The target is large ribosomal subunit protein bL9 from Neorickettsia, or possibly one domain of it. Its binding site combines a stretch of strand with neighboring loops and helices, where lysines and arginines lie among hydrophobic side chains.

Target sequence: MLVILKETARKLGNVGDVLKVKKGFARNYLIPSGKAVRATRANLAILENSKEKLAAQQAAELETASELAKSFTEIDVLPIYAQAERGVLFGAVSAKQVVAELSKKGIEITTKNVVLGAPIKALGEHEVRIFLHSRVECSLKIHILDASRRGADGTITGTS

Starting antibody Fv: VH: QVQLVQSGAEVKKPGSSVKVSCKASGYTSTRRHMEWVRQAPGQGLEWMGIIRNNPWDTDYNQRFKGRVTITADESTSTAYMELSSLRSEDTAVYYCARPTYTPGQPLSLWGQGTLVTVSS VL: DIVMTQTPLSLSVTPGQPASISCRSSQSLLDDDGINDLHWYLQKPGQSPQLLIYEASYRASGVPDRFSGSGSGTDFTLKISRVEAEDVGVYYCMQSIDDEYTFGQGTKLEIK

A model of the two together, with the target as the first chain:
Amino acid sequence: MLVILKETARKLGNVGDVLKVKKGFARNYLIPSGKAVRATRANLAILENSKEKLAAQQAAELETASELAKSFTEIDVLPIYAQAERGVLFGAVSAKQVVAELSKKGIEITTKNVVLGAPIKALGEHEVRIFLHSRVECSLKIHILDASRRGADGTITGTS
Amino acid sequence: QVQLVQSGAEVKKPGSSVKVSCKASGYTSTRRHMEWVRQAPGQGLEWMGIIRNNPWDTDYNQRFKGRVTITADESTSTAYMELSSLRSEDTAVYYCARPTYTPGQPLSLWGQGTLVTVSS
Amino acid sequence: DIVMTQTPLSLSVTPGQPASISCRSSQSLLDDDGINDLHWYLQKPGQSPQLLIYEASYRASGVPDRFSGSGSGTDFTLKISRVEAEDVGVYYCMQSIDDEYTFGQGTKLEIK
Repeated sequence: MLVILKETARKLGNVGDVLKVKKGFARNYLIPSGKAVRATRANLAILENSKEKLAAQQAAELETASELAKSFTEIDVLPIYAQAERGVLFGAVSAKQVVAELSKKGIEITTKNVVLGAPIKALGEHEVRIFLHSRVECSLKIHILDASRRGADGTITGTS
Repeated sequence: QVQLVQSGAEVKKPGSSVKVSCKASGYTSTRRHMEWVRQAPGQGLEWMGIIRNNPWDTDYNQRFKGRVTITADESTSTAYMELSSLRSEDTAVYYCARPTYTPGQPLSLWGQGTLVTVSS
Repeated sequence: DIVMTQTPLSLSVTPGQPASISCRSSQSLLDDDGINDLHWYLQKPGQSPQLLIYEASYRASGVPDRFSGSGSGTDFTLKISRVEAEDVGVYYCMQSIDDEYTFGQGTKLEIK
């Protein structure tokens, strides 16, 4: 009986391989356990469609992430205004605030994309990693500024 | 495109053995699945046996039981059929064959054949 | 053992005329999935066999549509609607319902 493997098994072969196996082995083990299906025209067509669709989806995801990464190269430093007292942040800067500031620049990501080990508690420049895809990672510089020193025109006065 | 290329023609004496090779080329997956079919001069096709994937599993036509051994070498993508205790009626063309991956078709890919002549 | 019986064993056909070859099996080739495990091969002079029809009625890739297969269970037919010079050779049916494949005796097709 000819079967198509549904999963790679070191002792049998790779997923998608068409193999002649003993009829009893196919009907009593491989097919009932979901490890293979019979090599019919319908099942081969389904397998080919699944492979092609998955490959196309993975390529589209990588391209989308790569295009989004280009937007980050246009940012020299992302300013974030935070409440401070005597140079110490009143609270901490979180991934949520980073996402909010990026949204103002037309860059839409989620907090899941922002790699912060701990919330940032100090003014000044910090570097944050942005994870867009398993093969796409960016580095983002942020500048945390004292919101109480913002001037009337929106500029910061005094020392940062 | 997979091709099956067999070893050249052989002339053998009765009682000796012959080992025919079949190399798969232009193919990157496992090479463990190979079937063998023979054809005596002016006669029909006769299935001899198979070697298939893990474990190393062989089945033989009962008419050849004890005289045929099918083996494979993964590193060279080559299968072998050895027929022992040769008789004059073993004079035949020996083919290797296998299915292809486009719709599950048995014996859709064939080697060119190897003529084995057994004469005293 | 499943015995495959072909008729006729020899066929002489005028070019452009139809041809028909019968294959009978000693047991049903209709399997539990409703598939007929019967296949047709052509061996042209000096060549290896080539697959023409699989699962009784499906043409293999590159096979002209003048070849058609039909039948179910124990009785199967290969038809050539208009025989051409390149169709000369020996036609074999083969069963794959068992682990050990068996072939029919062959039908030699010749041009008159």

Numbering is sequential along each chain. Binder residues are labeled heavy or light, and all others belong to the target. Each variant is compared with the reference, the best design so far. All structures and binding changes are computational predictions, not measurements.

## Variant 1

If we introduce heavy N53L + P106L, predicted binding holds steady. Heavy Asn53 hydrogen-bonds to the Leu12 backbone, which a leucine side chain cannot do, so that bond appears dispensable. Proline and leucine at heavy 106 both rest against Leu2. Neither mutation is kept.

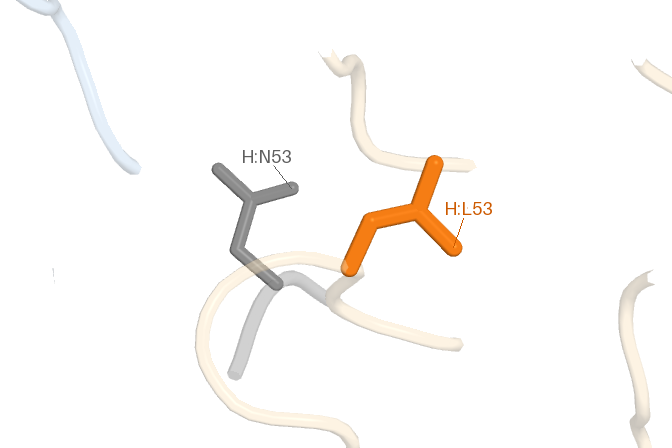
Heavy N53L has no target residue close enough to draw; close-ups show old side chains in gray, new ones in orange and target residues in blue. In every panel, a dashed line is a polar contact in that particular model; the discussion ignores those that don't recur across predictions.

## Variant 2

As a result of heavy R32K + heavy T100V + light D31R, predicted affinity falls. The original heavy residues only graze the target, whereas light Asp31 forms a salt bridge with Arg38. Charge repulsion is a plausible cause, but the variant has no reliable pose to confirm it. The reference stays.

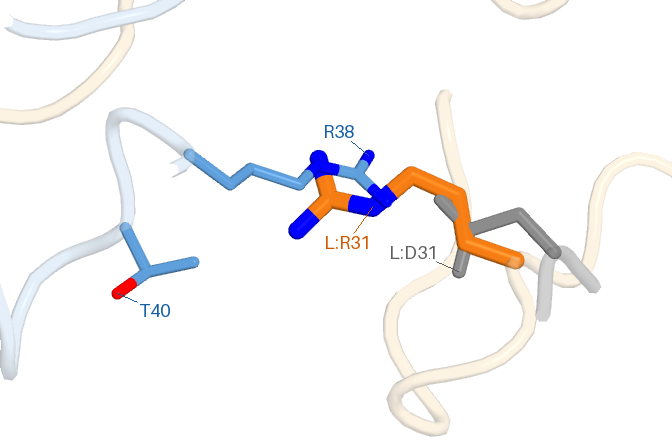
Light D31R is overlaid on the reference pose beside Arg38 and Thr40.

## Variant 3

The modeled affinity conferred by heavy S29A + P106L roughly equals that of the reference, which stays. Heavy 29 loses a glancing contact with Asp17, heavy Leu106 again meets Leu2, and heavy Glu35 stops packing against Lys20, with little net effect.

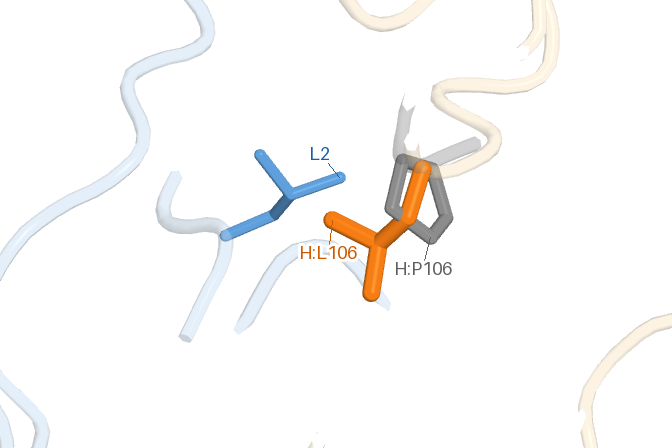
Heavy P106L is shown with Leu2.

## Variant 4

With heavy S29R + R52N + D57N applied, expected binding is reduced. In the reference, heavy Ser29 brushes Asp17, heavy Arg52 lies against Lys22 despite their like charges, and heavy Asp57 grazes that lysine. Losing packing and a nearby acid may outweigh any relief of repulsion, though the new pose is uncertain. The mutations are dropped.

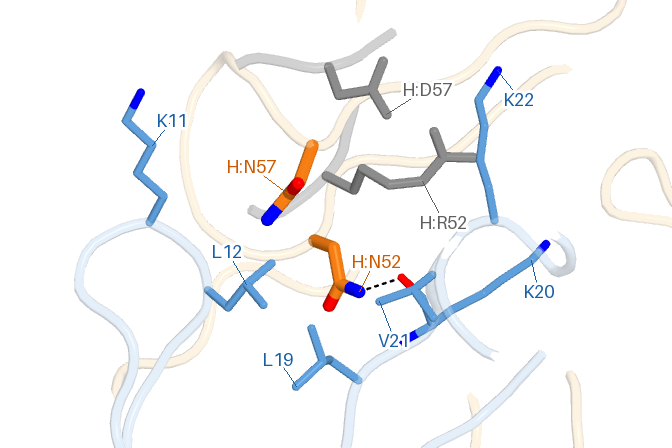
Heavy R52N + D57N is shown with Lys11, Leu12 and Leu19 through Lys22.

## Variant 5

For heavy E35D + heavy P55W + light I35Y, the computed verdict is a loss. Heavy Glu35 forms a salt bridge with Lys20, which the shorter aspartate may struggle to reach. Heavy Pro55 has no stable contact, and light Ile35 only skims Arg38 and Thr40. Without a dependable pose, the cause remains open. The reference stays.

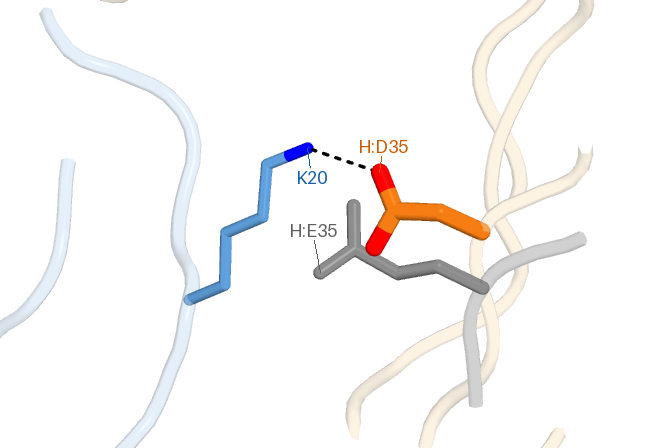
Heavy E35D is shown with Lys20.

## Variant 6

In this binder, heavy P55F + Y101V + G104L boosts predicted binding. In CDR-H3, heavy Val101 keeps the tyrosine's contact with Val18 and adds Leu44. Heavy Leu104 packs against Thr40 and Leu44, where glycine offered almost nothing. Heavy 55 still has no stable partner.

Better hydrophobic coverage may explain the gain, but the pose also shifts: heavy Arg31 reaches Leu19 and heavy Arg52 reaches Lys20, while light Tyr54 stops packing against Arg41. No mutation can be credited alone. This variant becomes the reference.

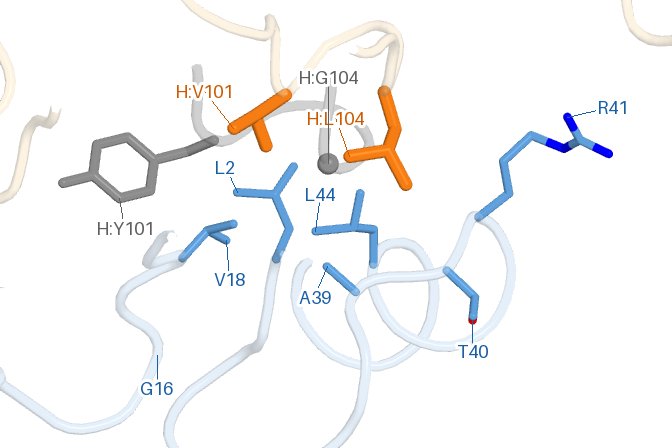
Heavy Y101V + G104L is shown with neighbors including Val18, Thr40 and Leu44.

## Variant 7

If we introduce heavy E35H + light I97D, predicted binding is much looser. Histidine removes the negative charge paired with Lys20. Light Ile97 bonds to Lys23 through its backbone, which aspartate could also do, so the heavy mutation is the likelier cause. No trustworthy pose emerges, and both are discarded.

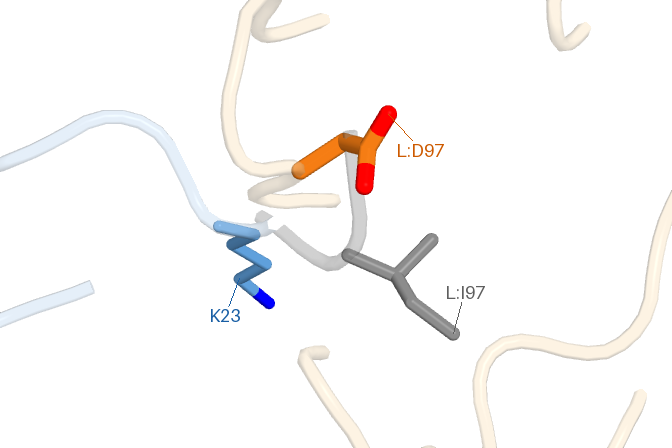
Light I97D is overlaid on the reference pose beside Lys23.

## Variant 8

As a result of heavy R52Y + heavy N54Y + light I97Y, modeled affinity rises. In CDR-H2, heavy Tyr52 preserves packing along Lys20, Val21 and Lys22 without arginine's positive charge. Heavy 54 trades a hydrogen bond to the Leu12 backbone for ring contacts with Leu12, Val21 and Phe25. Light 97 retains its backbone bond to Lys23.

Between the heavy tyrosines, heavy Asn53 gains hydrogen bonds to the Lys20 backbone. These changes together probably outweigh lost contacts, such as heavy Val101 with Leu44. This variant becomes the reference.

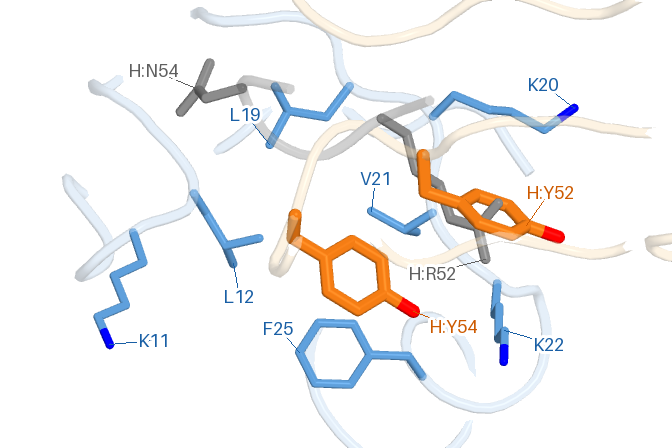
Heavy R52Y + N54Y is shown with neighbors including Leu12, Lys20, Val21, Lys22 and Phe25.

## Variant 9

The predicted affinity conferred by heavy Y54W + V101I about matches that of the reference, which stays. Heavy Trp54 keeps Leu12 but exchanges Val21 and Phe25 for Leu19, and heavy 101 still meets Val18. Extra bulk brings no evident benefit.

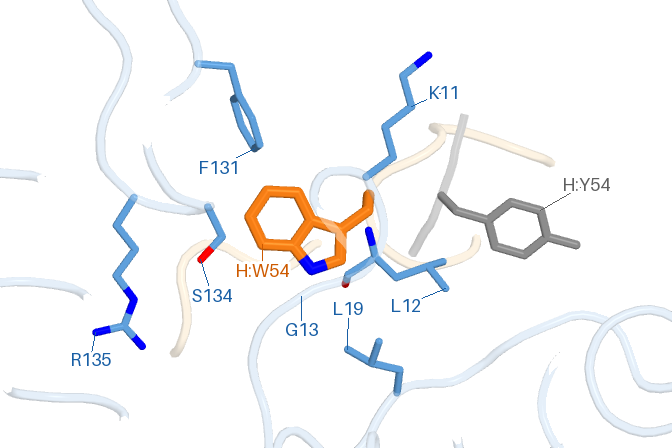
Heavy Y54W is shown in the new pose, with the old side chain overlaid, near residues including Leu12 and Leu19.

## Variant 10

With heavy S29T + L104I applied, expected binding is reduced. Heavy 29 moves its faint contact from Val18 to Asp17. Heavy 104 keeps Ala39 but exchanges Thr40 for Val18 and Leu44, while heavy Asn53 loses its bonds to Lys20. The β-branched replacements may disturb the fit, and neither is kept.

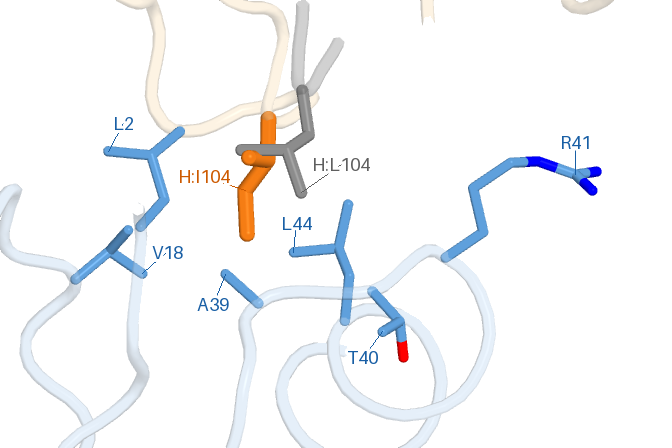
Heavy L104I is shown with neighbors including Val18, Ala39, Thr40 and Leu44.

## Variant 11

For heavy D57I + light Y54W + light Y58R, the computed verdict is a large loss. In the reference, heavy Asp57 forms a salt bridge with Lys22, light Tyr54 hydrogen-bonds to Arg41, and light Tyr58 lies against Arg41. Removing an acid and adding an arginine probably suits this basic surface poorly, although the new pose is unresolved. The reference stays.

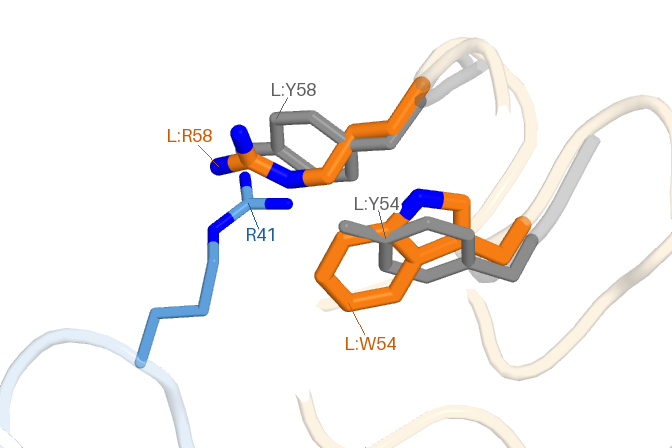
Light Y54W + Y58R is overlaid on the reference pose beside Arg41.

## Variant 12

In this binder, heavy P99L + light I35N sharply reduces predicted binding. Heavy Pro99 sits against Leu2, which leucine only brushes. Light 35 trades packing against Arg38 for a hydrogen bond to Arg41. Heavy Asn53 again loses its Lys20 bonds, and new light-chain salt bridges to Arg27 and Arg41 evidently fail to compensate. Both mutations are dropped.

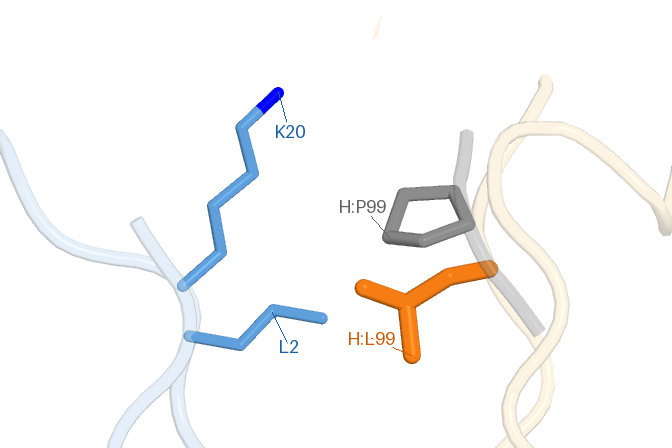
Heavy P99L is shown with Leu2 and Lys20.

## Variant 13

If we introduce heavy I50E + light Y58W + light Y97E, modeled binding is much looser. Heavy 50 replaces packing against Lys20 with a salt bridge, light 97 replaces its backbone bond to Lys23 with another, and light 58 stays against Arg41. However, light Asp31 loses its bridge to Lys23, and heavy Asn53 its bonds to Lys20. New charge pairs may not repay the cost of shedding water and displacing existing partners. The reference stays.

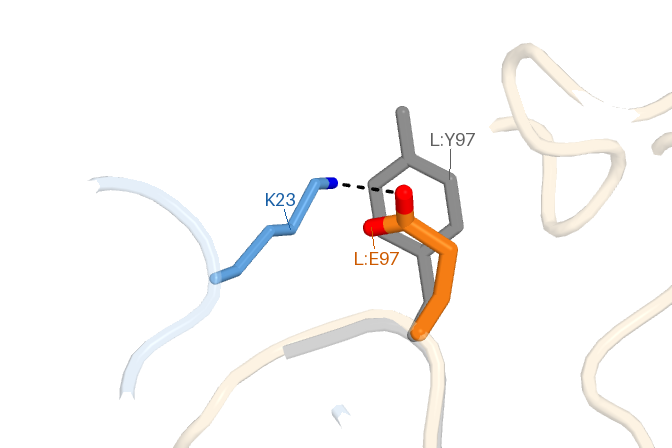
Light Y97E is shown beside Lys23 in the new pose, with the old side chain overlaid.

## Variant 14

As a result of heavy N53D + light Y101N, predicted affinity rises. Heavy Asp53 keeps the Leu19 contact and the bonds to the Lys20 backbone, and now also packs against Lys20. Its charge plausibly suits the basic surroundings. Light 101 gives up its hydrogen bond to Lys20, and heavy Tyr54 leaves Val21, while heavy Arg31 regains Leu19 and heavy Val101 regains Leu44. The two mutations' effects cannot be separated, and both enter the reference.

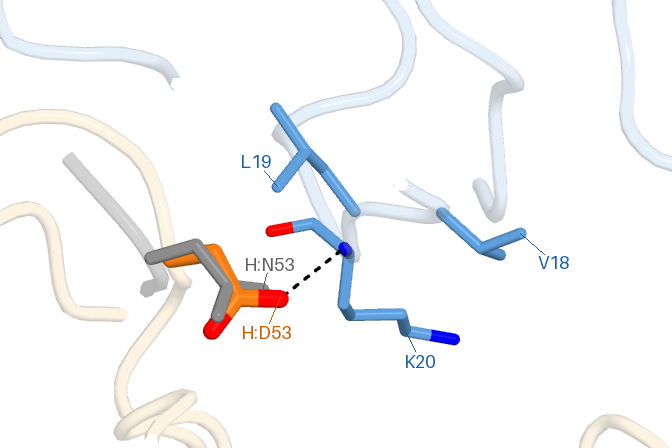
Heavy N53D is shown with Val18, Leu19 and Lys20.

## Variant 15

The computed affinity conferred by heavy W56D + light D32S is about that of the reference, which stays. Before and after, heavy 56 lacks a stable contact and light 32 only grazes Arg27, which probably explains the tolerance.

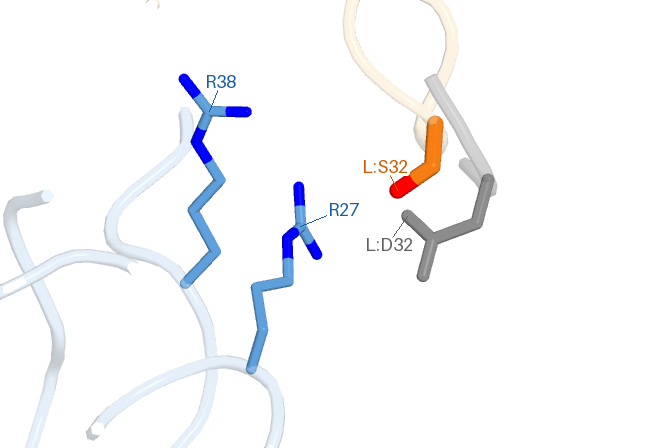
Light D32S is shown with Arg27 and Arg38.

## Variant 16

With heavy P99V + Q105D applied, expected binding is reduced. Heavy 105 has no lasting contact in either form, but heavy 99 loses Leu2, and heavy Val101 loses Val18 and Leu44. Both replacements of heavy Pro99 weaken the Leu2 contact, suggesting that its ring helps shape CDR-H3. Neither mutation is kept.

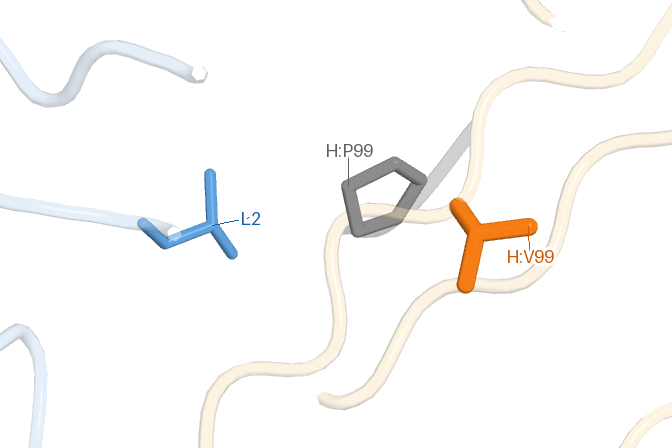
Heavy P99V is shown with Leu2.

## The resulting design

Variant 14 is the best overall, carrying heavy R52Y + N53D + N54Y + P55F + Y101V + G104L and light I97Y + Y101N. It is predicted to bind far better than the start, with moderate confidence in the interface.

Final sequence: VH: QVQLVQSGAEVKKPGSSVKVSCKASGYTSTRRHMEWVRQAPGQGLEWMGIIYDYFWDTDYNQRFKGRVTITADESTSTAYMELSSLRSEDTAVYYCARPTVTPLQPLSLWGQGTLVTVSS VL: DIVMTQTPLSLSVTPGQPASISCRSSQSLLDDDGINDLHWYLQKPGQSPQLLIYEASYRASGVPDRFSGSGSGTDFTLKISRVEAEDVGVYYCMQSYDDENTFGQGTKLEIK

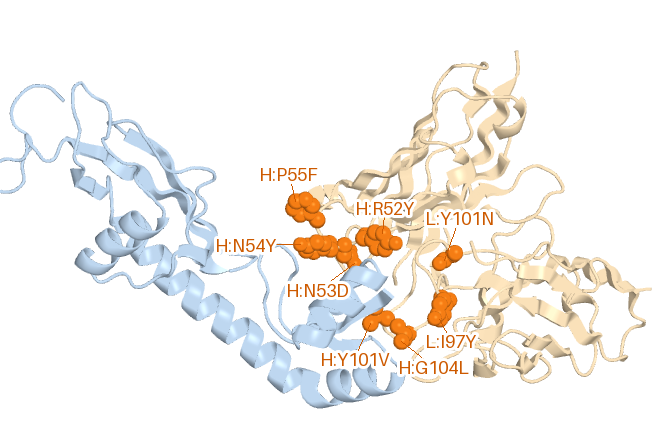
The final complex shows the target in pale blue, the binder in pale orange and mutated side chains as orange spheres.

The predictions favor acids facing the target's basic residues: heavy Glu35 at Lys20, heavy Asp57 and Asp59 at Lys22, and light Asp31, Asp33 and Asp37 around Lys23, Arg27 and Arg38. They also favor aromatic residues at heavy 52 and 54, flanking a heavy Asp53 bonded to the Lys20 backbone. Nonpolar heavy Pro99, Val101 and Leu104 cover Leu2, Val18, Ala39, Thr40 and Leu44, while heavy Ile50 supports Lys20 and light Tyr58 meets Arg41.

Because the mutations come in groups, individual preferences remain inferences. The predictions argue against altering the paired acids, adding positive charge near Arg38 or Arg41, replacing heavy Pro99, or gaining salt bridges at the expense of packing and backbone hydrogen bonds.